Biochemist: The target is a DUF2442 domain-containing protein from Eubacteriales. Its sequence is: MYIIDDVAYAEDSRPALRVCGVRPLPNHRLWVRFNDGNAKEVDFTPILNDPAFIPLQDEKVFSRAYLDFNTVVWDDGKIDISPDWLYKNGVTVDSVMPA

The starting nanobody, numbered sequentially like the target, is: QVQLVESGGSLVQPGGSLRLSCAASGRTSSIYAMGWFRQAPGKEREFVAAIKRNRVRPNYADSAKGRFTLSRDNTKNTVYLQMNSLKPDDTAVYYCAASVIGGIITDPNSYSYWGQGTQVTVSS

Folding the sequences together gives this model.
């Protein structure tokens, strides 16, 4: 997190985030790697009851996450999620992809 | 918080054109997608068009393809809907919407912020 005090910036001055890797984990979690080299584990439990994400309650759907245009998608691309949301709501973890 | 303000709704003859605008303010850097829905009397709110931050091409409903064009001015956090060849069936309240999290781009439930709506009436 950077404070840039003498210059008028947008609230988010970082380069556009792109997802470079994704691995579904047990218990509705994802491992995600971003273009800045960081990896995050993201717990989807808090949003599984949001109407837009109800299909992800099914583990078969959730476990088939993949990348399309550097964005995590499910269900043949019909469901996606903001890379910025993943970044802000994930917990930083080791950059090594889980087994 | 994000605030959305629509403008440009009007009465227009069939075959005419209108340009709707939606200006976003507040925490606009959190917006992942912006677009337009519409609601005619007695009908459910339906998707018209939207654009994602990370994509160049907008998504259009079948009813909009070829007639409507969505564009974005990133310097003003504003999206525009250019509507051409308007028909009476296009009469509706048009709502601007913004999504922070994502979801299904054609599903109103994927959008957290909504404008007040702007009336478009296509009638002779």
């Amino acid at each position: 997190m950077y404070i840039i005090d003498d210059v008028a910036y947008a609230e988010d001055s970082r380069p556009a985030l792109r997802v470079c890797g994704v691995r579904p984990l047990p218990n509705h979690r994802l491992w995600v790697r971003f273009n800045d080299g960081n990896a995050k584990e993201v717990d989807f439990t808090p949003i599984l009851n949001d109407p837009a994400f109800i299909p992800l309650q099914d583990e078969k759907v959730f476990s088939r996450a993949y990348l399309d245009f550097n964005t995590v998608v499910w269900d043949d691309g019909k469901i996606d999620i903001s890379p910025d949301w993943l970044y802000k709501n994930g917990v930083t973890v080791d950059s090594v992809m889980p087994a | 918080q994000v605030q959305l303000v629509e403008s440009g709704g009007s009465l227009v003859q069939p075959g005419g054109s209108l340009r709707l605008s939606c200006a976003a303010s507040g925490r606009t850097s959190s917006i992942y997608a912006m677009g337009w829905f519409r609601q005619a009397p007695g009908k459910e709110r339906e998707f018209v068009a939207a654009i994602k931050r990370n994509r160049v091409r907008p998504n259009y409903a079948d009813s909009a393809k070829g007639r409507f064009t969505l564009s974005r001015d990133n310097t003003k956090n504003t999206v525009y809907l250019q509507m051409n060849s308007l028909k009476p069936d296009d009469t509706a309240v048009y709502y601007c919407a913004a999504s922070v999290i994502g979801g299904i781009i054609t599903d109103p439930n994927s959008y957290s912020y909504w404008g007040q709506g702007t009336q478009v009436t296509v009638s002779s």

Where does it sit?

Structural biologist: Along a target strand running through Lys78, Ile79, Asp80 and Ile81. Nearby are the acidic Asp68 and Asp84, and nonpolar residues including Pro51, Phe53, Phe69 and Trp85. All three of the nanobody's binding loops, the CDRs, reach this site. Every structure and outcome here comes from prediction, and real binding may differ.

Biochemist: Each candidate alters the best design so far, initially the starting nanobody. What does p.Tyr32Arg do in CDR1?

Structural biologist: It is predicted to impair binding. Tyrosine hydrogen-bonds to the target's Asp80 and lies against Asp80, Ser82 and Pro83. Arginine retains the Ser82 contact but bonds to Thr71 instead, so its charge finds no acidic partner.

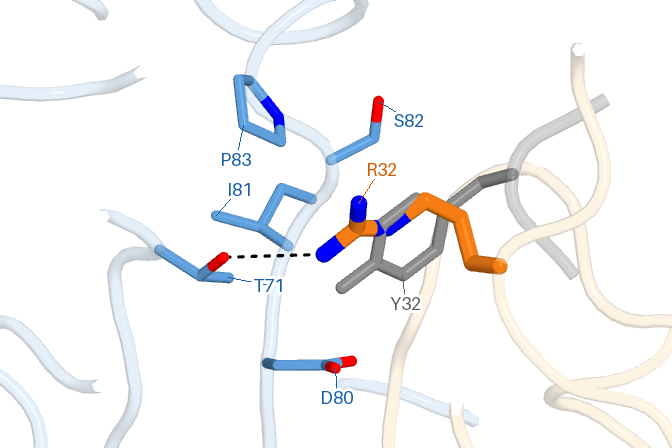
The p.Tyr32Arg substitution near the target's Thr71 and Asp80, with the old side chain gray, the new one orange and target residues blue. Here and below, any dashes link polar atoms that lie close in one sampled model; the text goes by what most predictions agree on, which may be fewer bonds.

Biochemist: And p.Tyr32His with p.Asp107Leu in CDR3?

Structural biologist: A predicted gain, and both carry forward. Histidine gives up the target's Pro83 but preserves the hydrogen bond and packing with Asp80. Leucine brushes the target's Pro51 and Ala52, where aspartate had no steady contact, and the binder's Ile104 gains a backbone bond to Ala52. Either substitution could be responsible.

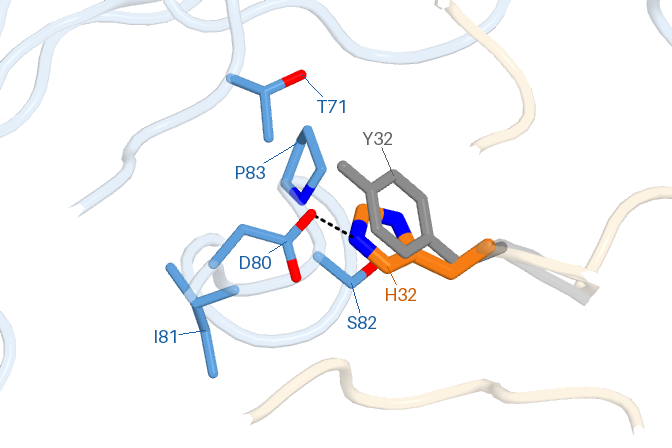
The p.Tyr32His substitution beside the target's Asp80, Ser82 and Pro83.

Biochemist: What about p.Ser29Val in CDR1 with p.Gly102Thr in CDR3?

Structural biologist: Together they are predicted to diminish binding. Valine loses serine's faint contact with the target's Asp12. Threonine presses on the target's Asp80, which glycine only grazed; the nanobody shifts, and its His32 stops packing there. Crowding is a plausible cause.

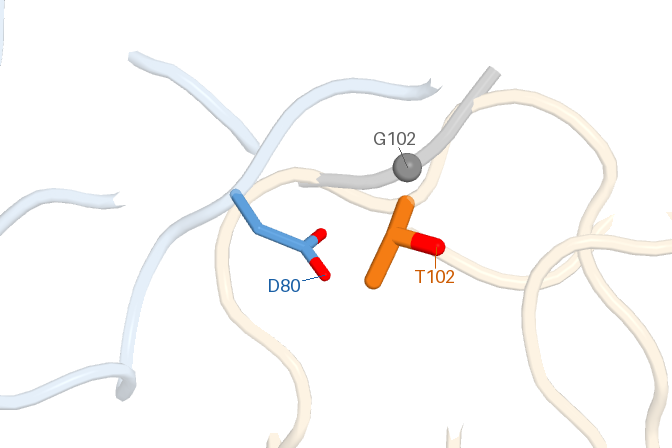
The p.Gly102Thr substitution beside the target's Asp80.

Biochemist: How does p.Gly102Lys fare alone?

Structural biologist: It brings a large predicted loss, with no reliable placement of the nanobody. Glycine lies close to the target's Ala52, Phe53 and Asp80, apparently leaving too little room for lysine, however attractive its charge.

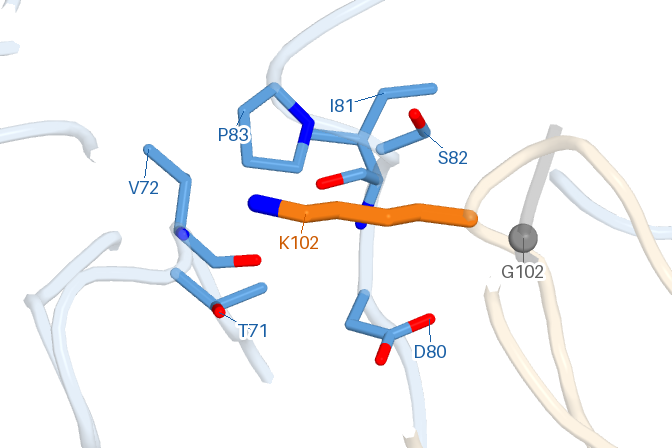
The p.Gly102Lys variant laid onto the earlier pose, near the target's Asp80 and Ser82.

Biochemist: Suppose tyrosine returns through p.His32Tyr, alongside p.Ile104Ser in CDR3?

Structural biologist: That pair is predicted to be harmful. Tyrosine keeps the bond to the target's Asp80 and touches more surface than histidine. Serine, however, gives up isoleucine's packing against the target's Ala52, Pro55 and Ile79, and the backbone bond to Ala52. Uncovering that nonpolar patch probably contributes.

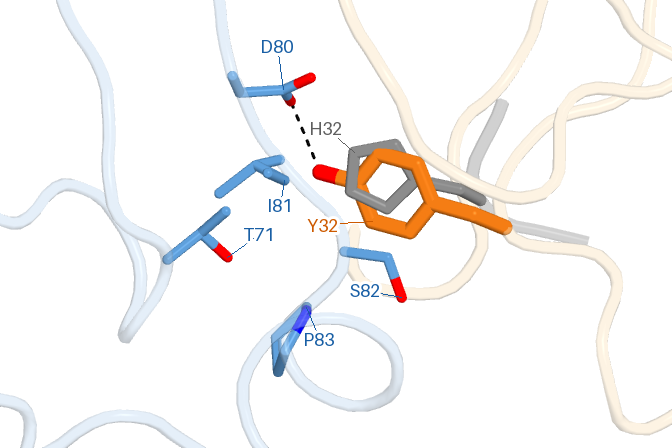
The p.His32Tyr substitution among the target's Asp80, Ile81, Ser82 and Pro83.

Biochemist: What happens with p.Lys52Arg in CDR2 and p.Val100Ile in CDR3?

Structural biologist: They are predicted to improve binding, and both stay. Arginine keeps lysine's salt bridge to the target's Asp80, and its broader charged tip also hydrogen-bonds to the backbone of Gly77. Isoleucine, like valine, only skims the target's Ser82, while the binder's Ser29 settles against Asp12. The contacts point toward arginine, though its effect is not isolated.

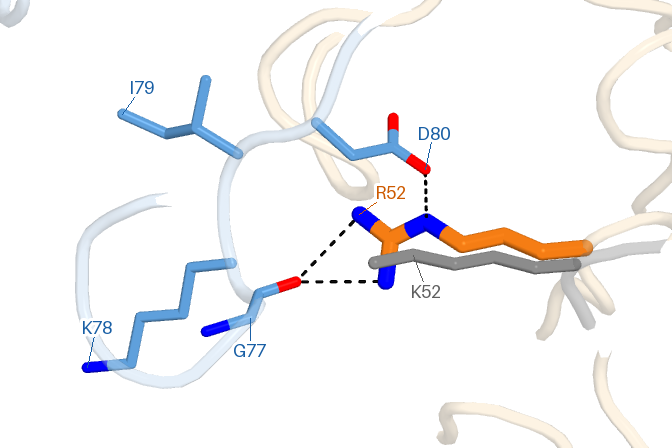
The p.Lys52Arg substitution near the target's Gly77 and Asp80.

Biochemist: And p.Ser29Asp with p.Val56His in CDR2?

Structural biologist: These are predicted to be harmless, but bring no gain and are not kept. Aspartate trades serine's packing on the target's Asp12 for a glancing contact with Asp84. Neither valine nor histidine at 56 touches the target steadily.

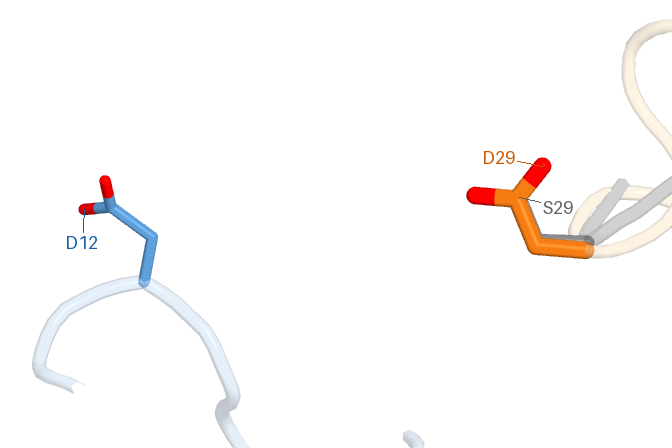
The p.Ser29Asp substitution near the target's Asp12.

Biochemist: What of p.Gly102Asn with p.Ile104Met?

Structural biologist: The predicted loss is large, and no dependable pose emerges. Asparagine adds bulk beside the target's Asp80, while flexible methionine replaces the branched side chain on Ala52, Pro55 and Ile79. Their effects cannot be separated.

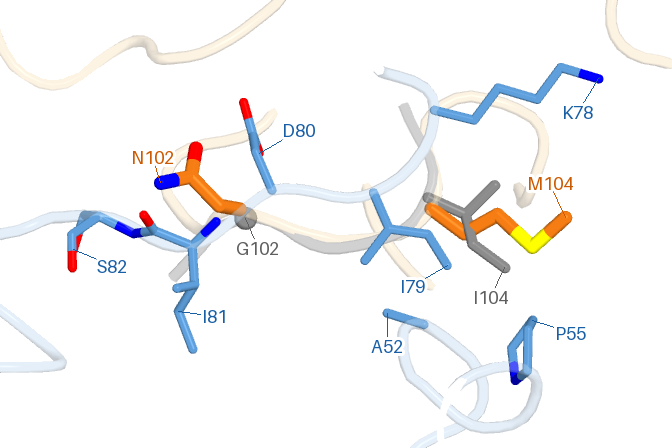
The p.Gly102Asn and p.Ile104Met substitutions near the target's Ala52, Ile79 and Asp80.

Biochemist: How about p.Arg52Tyr with p.Gly103Ile in CDR3?

Structural biologist: They are predicted to impair binding severely, leaving the pose uncertain. Tyrosine cannot replace arginine's salt bridge to the target's Asp80. The binder's Gly103 bonds backbone to backbone with that same aspartate, a close approach that isoleucine might obstruct.

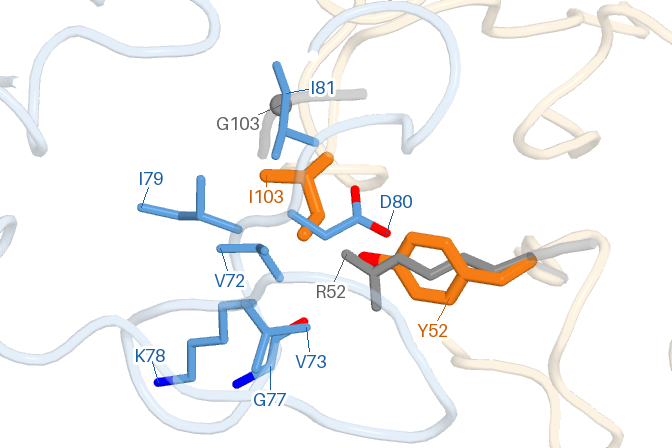
The p.Arg52Tyr and p.Gly103Ile variant laid onto the earlier pose, near the target's Gly77 and Asp80.

Biochemist: And p.Gly103Gln by itself?

Structural biologist: It is predicted to be very harmful. Glutamine keeps the backbone bond to the target's Asp80 and adds a side-chain bond, but the nanobody moves. Its Arg52 swaps the target's Gly77 for Asp68, and its Ile104 loses the backbone bond to Ala52. Accommodating a side chain seems to cost more than the new bonds return.

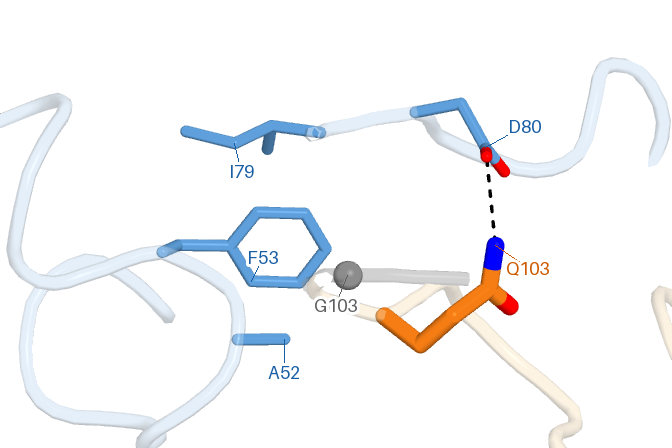
The p.Gly103Gln substitution among the target's Ala52, Phe53, Ile79 and Asp80.

Biochemist: What do p.Ser29Gly and p.Leu107Thr do?

Structural biologist: They are predicted to leave binding about unchanged, and neither is adopted. Glycine drops serine's packing on the target's Asp12, and threonine drops the packing leucine now makes on Pro51. The pose shifts, bringing the binder's Asn109 against the target's Ala52. Those lost contacts appear dispensable.

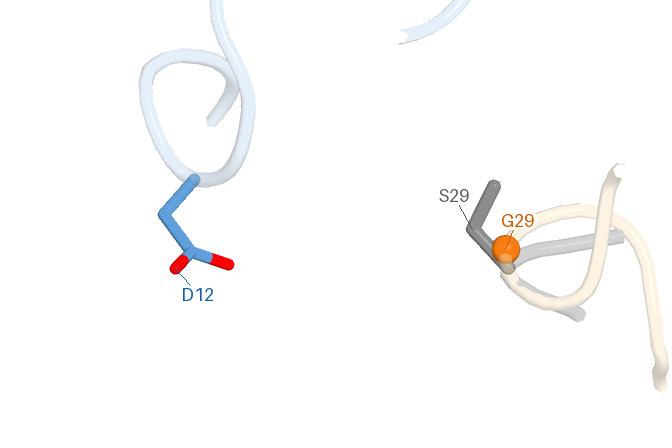
The p.Ser29Gly substitution near the target's Asp12.

Biochemist: What about p.Asn54Ser in CDR2 with p.Gly102Ser?

Structural biologist: A large predicted loss. Ser54 hydrogen-bonds to the target's Thr71 and Phe69 backbone, where asparagine made only light contact, and Ser102 bonds to Asp80. The binder's Ser29 leaves the target's Asp12, but the contacts do not explain so steep a drop.

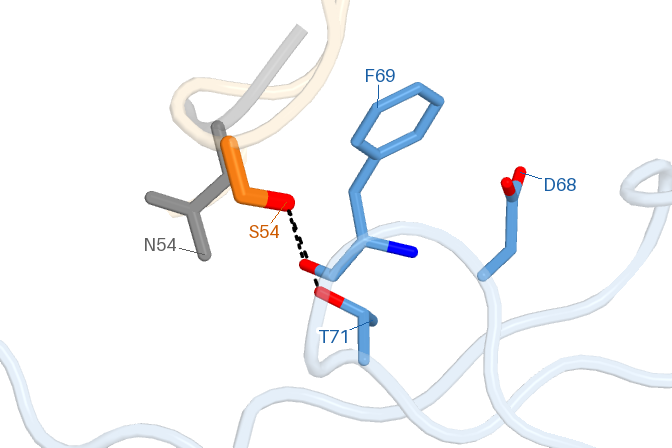
The p.Asn54Ser substitution near the target's Asp68, Phe69 and Thr71.

Biochemist: And p.Arg27Asn in CDR1 with p.Gly102Asp?

Structural biologist: These are predicted to diminish binding sharply, with no trustworthy pose. The binder's Arg27 only grazed the target's Asp12. Aspartate at 102 would put both bulk and a like charge beside the target's Asp80, making it the likelier cause.

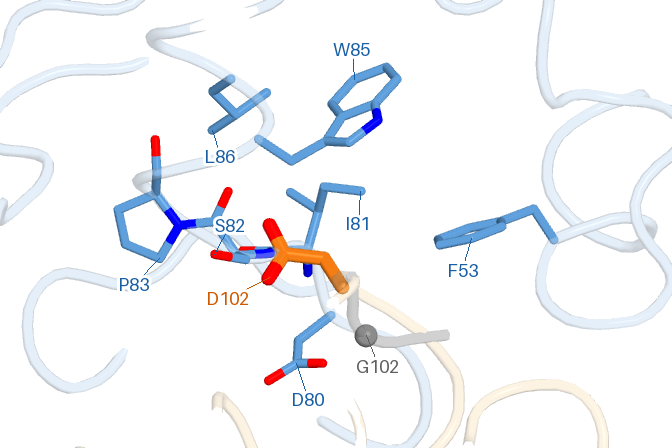
The p.Gly102Asp variant laid onto the earlier pose, near the target's Phe53, Asp80 and Trp85.

Biochemist: What does p.Arg55Ser do in CDR2?

Structural biologist: It is predicted to boost binding, and it carries forward. Serine still rests on the target's Phe69 but gives up arginine's salt bridge to Asp68. The nanobody shifts, and its Arg52 leaves the target's Gly77 to pack on Thr71 and bridge both Asp68 and Asp80. The smaller residue may let CDR2 settle better. The new bridge alone is probably insufficient, since it also appeared in the p.Gly103Gln and p.Asn54Ser candidates.

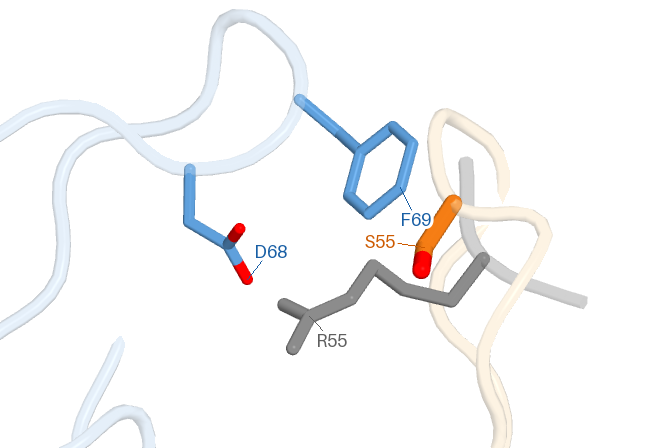
The p.Arg55Ser substitution beside the target's Asp68 and Phe69.

Biochemist: From there, how do p.Ser55Phe and p.Gly103Arg fare?

Structural biologist: They give a large predicted loss and no convincing placement. Phenylalanine might in principle stack on the target's Phe69, but arginine adds bulk where glycine's backbone bonds to Asp80. Given the glutamine result, position 103 is suspect, leaving phenylalanine's effect unknown.

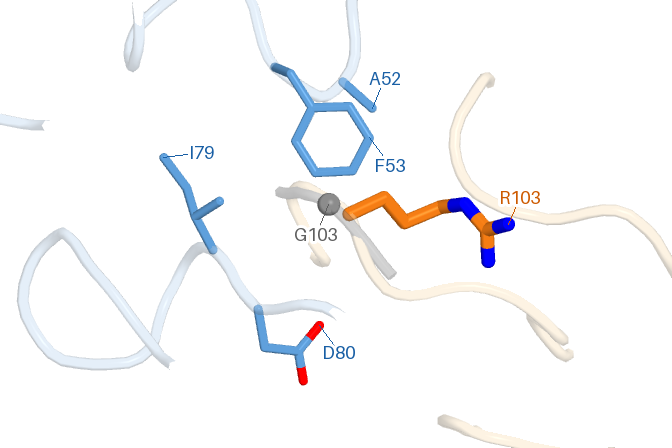
The p.Gly103Arg substitution near the target's Phe53, Ile79 and Asp80.

Biochemist: What about p.Gly102Ser on its own?

Structural biologist: It is predicted to impair binding greatly, and the pose becomes unreliable. Even serine seems too much beside the target's Ala52, Phe53 and Asp80. Glycine may be needed for its small size or for backbone angles that other residues adopt poorly.

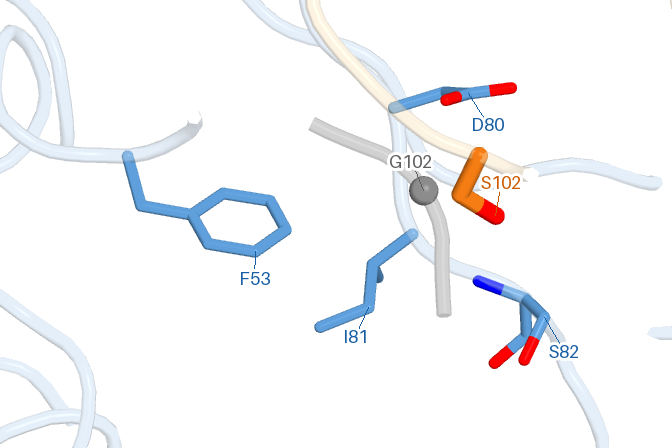
The p.Gly102Ser substitution near the target's Phe53 and Asp80.

Biochemist: And p.Ser29Thr with p.Ile104Leu?

Structural biologist: That combination is predicted to be harmful. Threonine retains only Asp12 among serine's faint target contacts. Leucine keeps the backbone bond to the target's Ala52, but packs on Lys78 and Ile79 instead of Ala52, Pro55 and Ile79. The binder's Arg53 and Asn54 also lose the target's Ala16 and Leu17. Shape may matter at 104 as well as hydrophobicity.

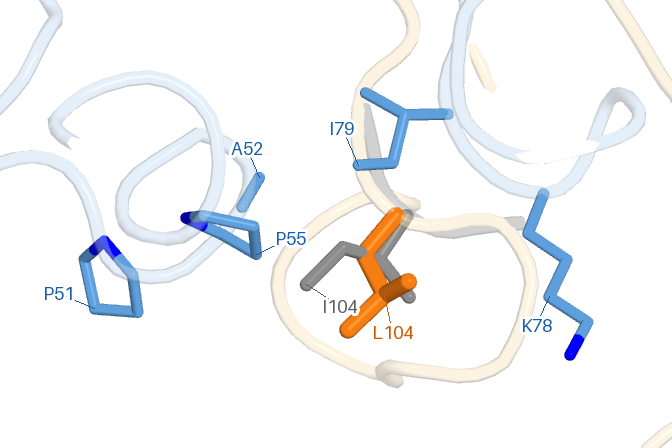
The p.Ile104Leu substitution among the target's Ala52, Pro55, Lys78 and Ile79.

Biochemist: What happens with p.Ile105Leu and p.Ser110Gln, both in CDR3?

Structural biologist: The predicted loss is large. Leucine loses isoleucine's backbone bond and packing with the target's Lys78, while glutamine presses on Ala52, which serine merely brushed. The binder's Ile104 loses its bond to Ala52 and its hold on Ile79, and Arg52 leaves the target's Asp68. Either substitution could be unseating CDR3.

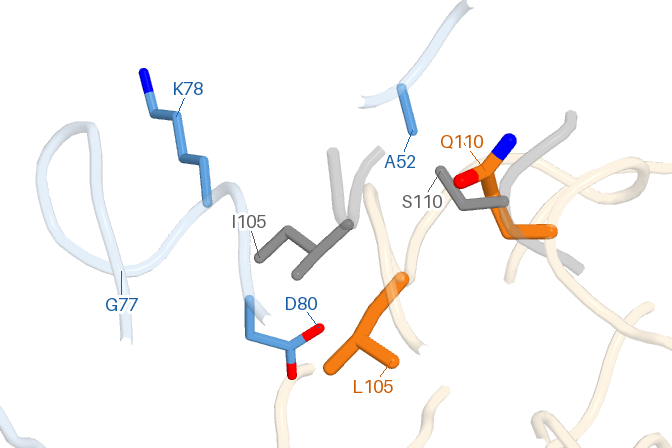
The p.Ile105Leu and p.Ser110Gln substitutions near the target's Ala52 and Lys78.

Biochemist: And p.Ser110Asp?

Structural biologist: It is predicted to diminish binding strongly. Aspartate skims the target's Ala52 just as serine did, so the local contacts explain little. Farther away, the binder's Arg52 trades the target's Asp68 for Gly77, and Arg53 leaves Ala16. Added negative charge may suit this acidic target poorly here.

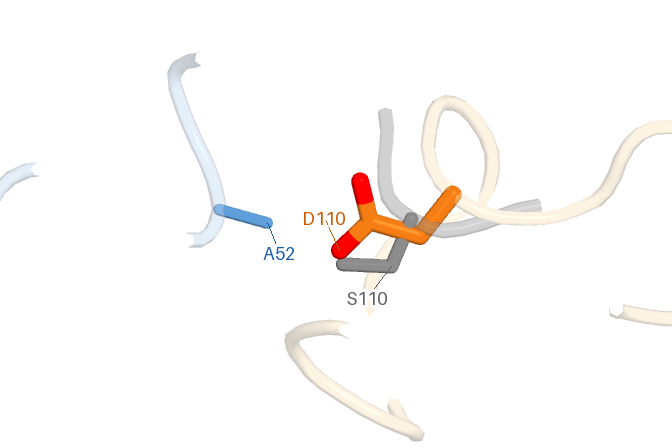
The p.Ser110Asp substitution near the target's Ala52.

Biochemist: Which design comes out best overall?

Structural biologist: The one carrying p.Tyr32His, p.Lys52Arg, p.Arg55Ser, p.Val100Ile and p.Asp107Leu, a large predicted gain over the start, with a confidently modelled interface. Its sequence is: QVQLVESGGSLVQPGGSLRLSCAASGRTSSIHAMGWFRQAPGKEREFVAAIRRNSVRPNYADSAKGRFTLSRDNTKNTVYLQMNSLKPDDTAVYYCAASIIGGIITLPNSYSYWGQGTQVTVSS

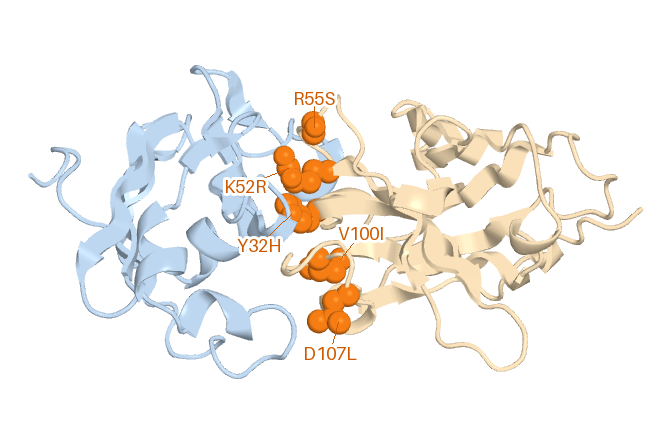
The final complex, with the target pale blue, the binder pale orange and side chains differing from the start as orange spheres.

Biochemist: So what does this target want from a binder?

Structural biologist: The predictions favor a CDR3 lying tightly along the target's strand, with backbone bonds from Ile101 to Ser82, Gly103 to Asp80 and Ile105 to Lys78. That fit appears to require glycine at both 102 and 103. Branched nonpolar side chains flank them: the binder's Ile101 covers the target's Phe53 and Trp85, and Ile104 covers Ala52, Pro55 and Ile79.

Around the target's Asp80, they favor a hydrogen-bonding ring at binder position 32, such as histidine, and arginine at 52, which also reaches Asp68. Serine is preferred to arginine at 55, beside the target's Phe69, while 29, 56 and 107 appear more tolerant.

They argue against any side chain at 102 or 103, arginine at 32 and aspartate at 110. Replacing Ile104 or Ile105 also looks risky, though those substitutions always came paired with others. Extra hydrogen bonds alone do not ensure a predicted gain; preserving the close backbone fit seems to matter more.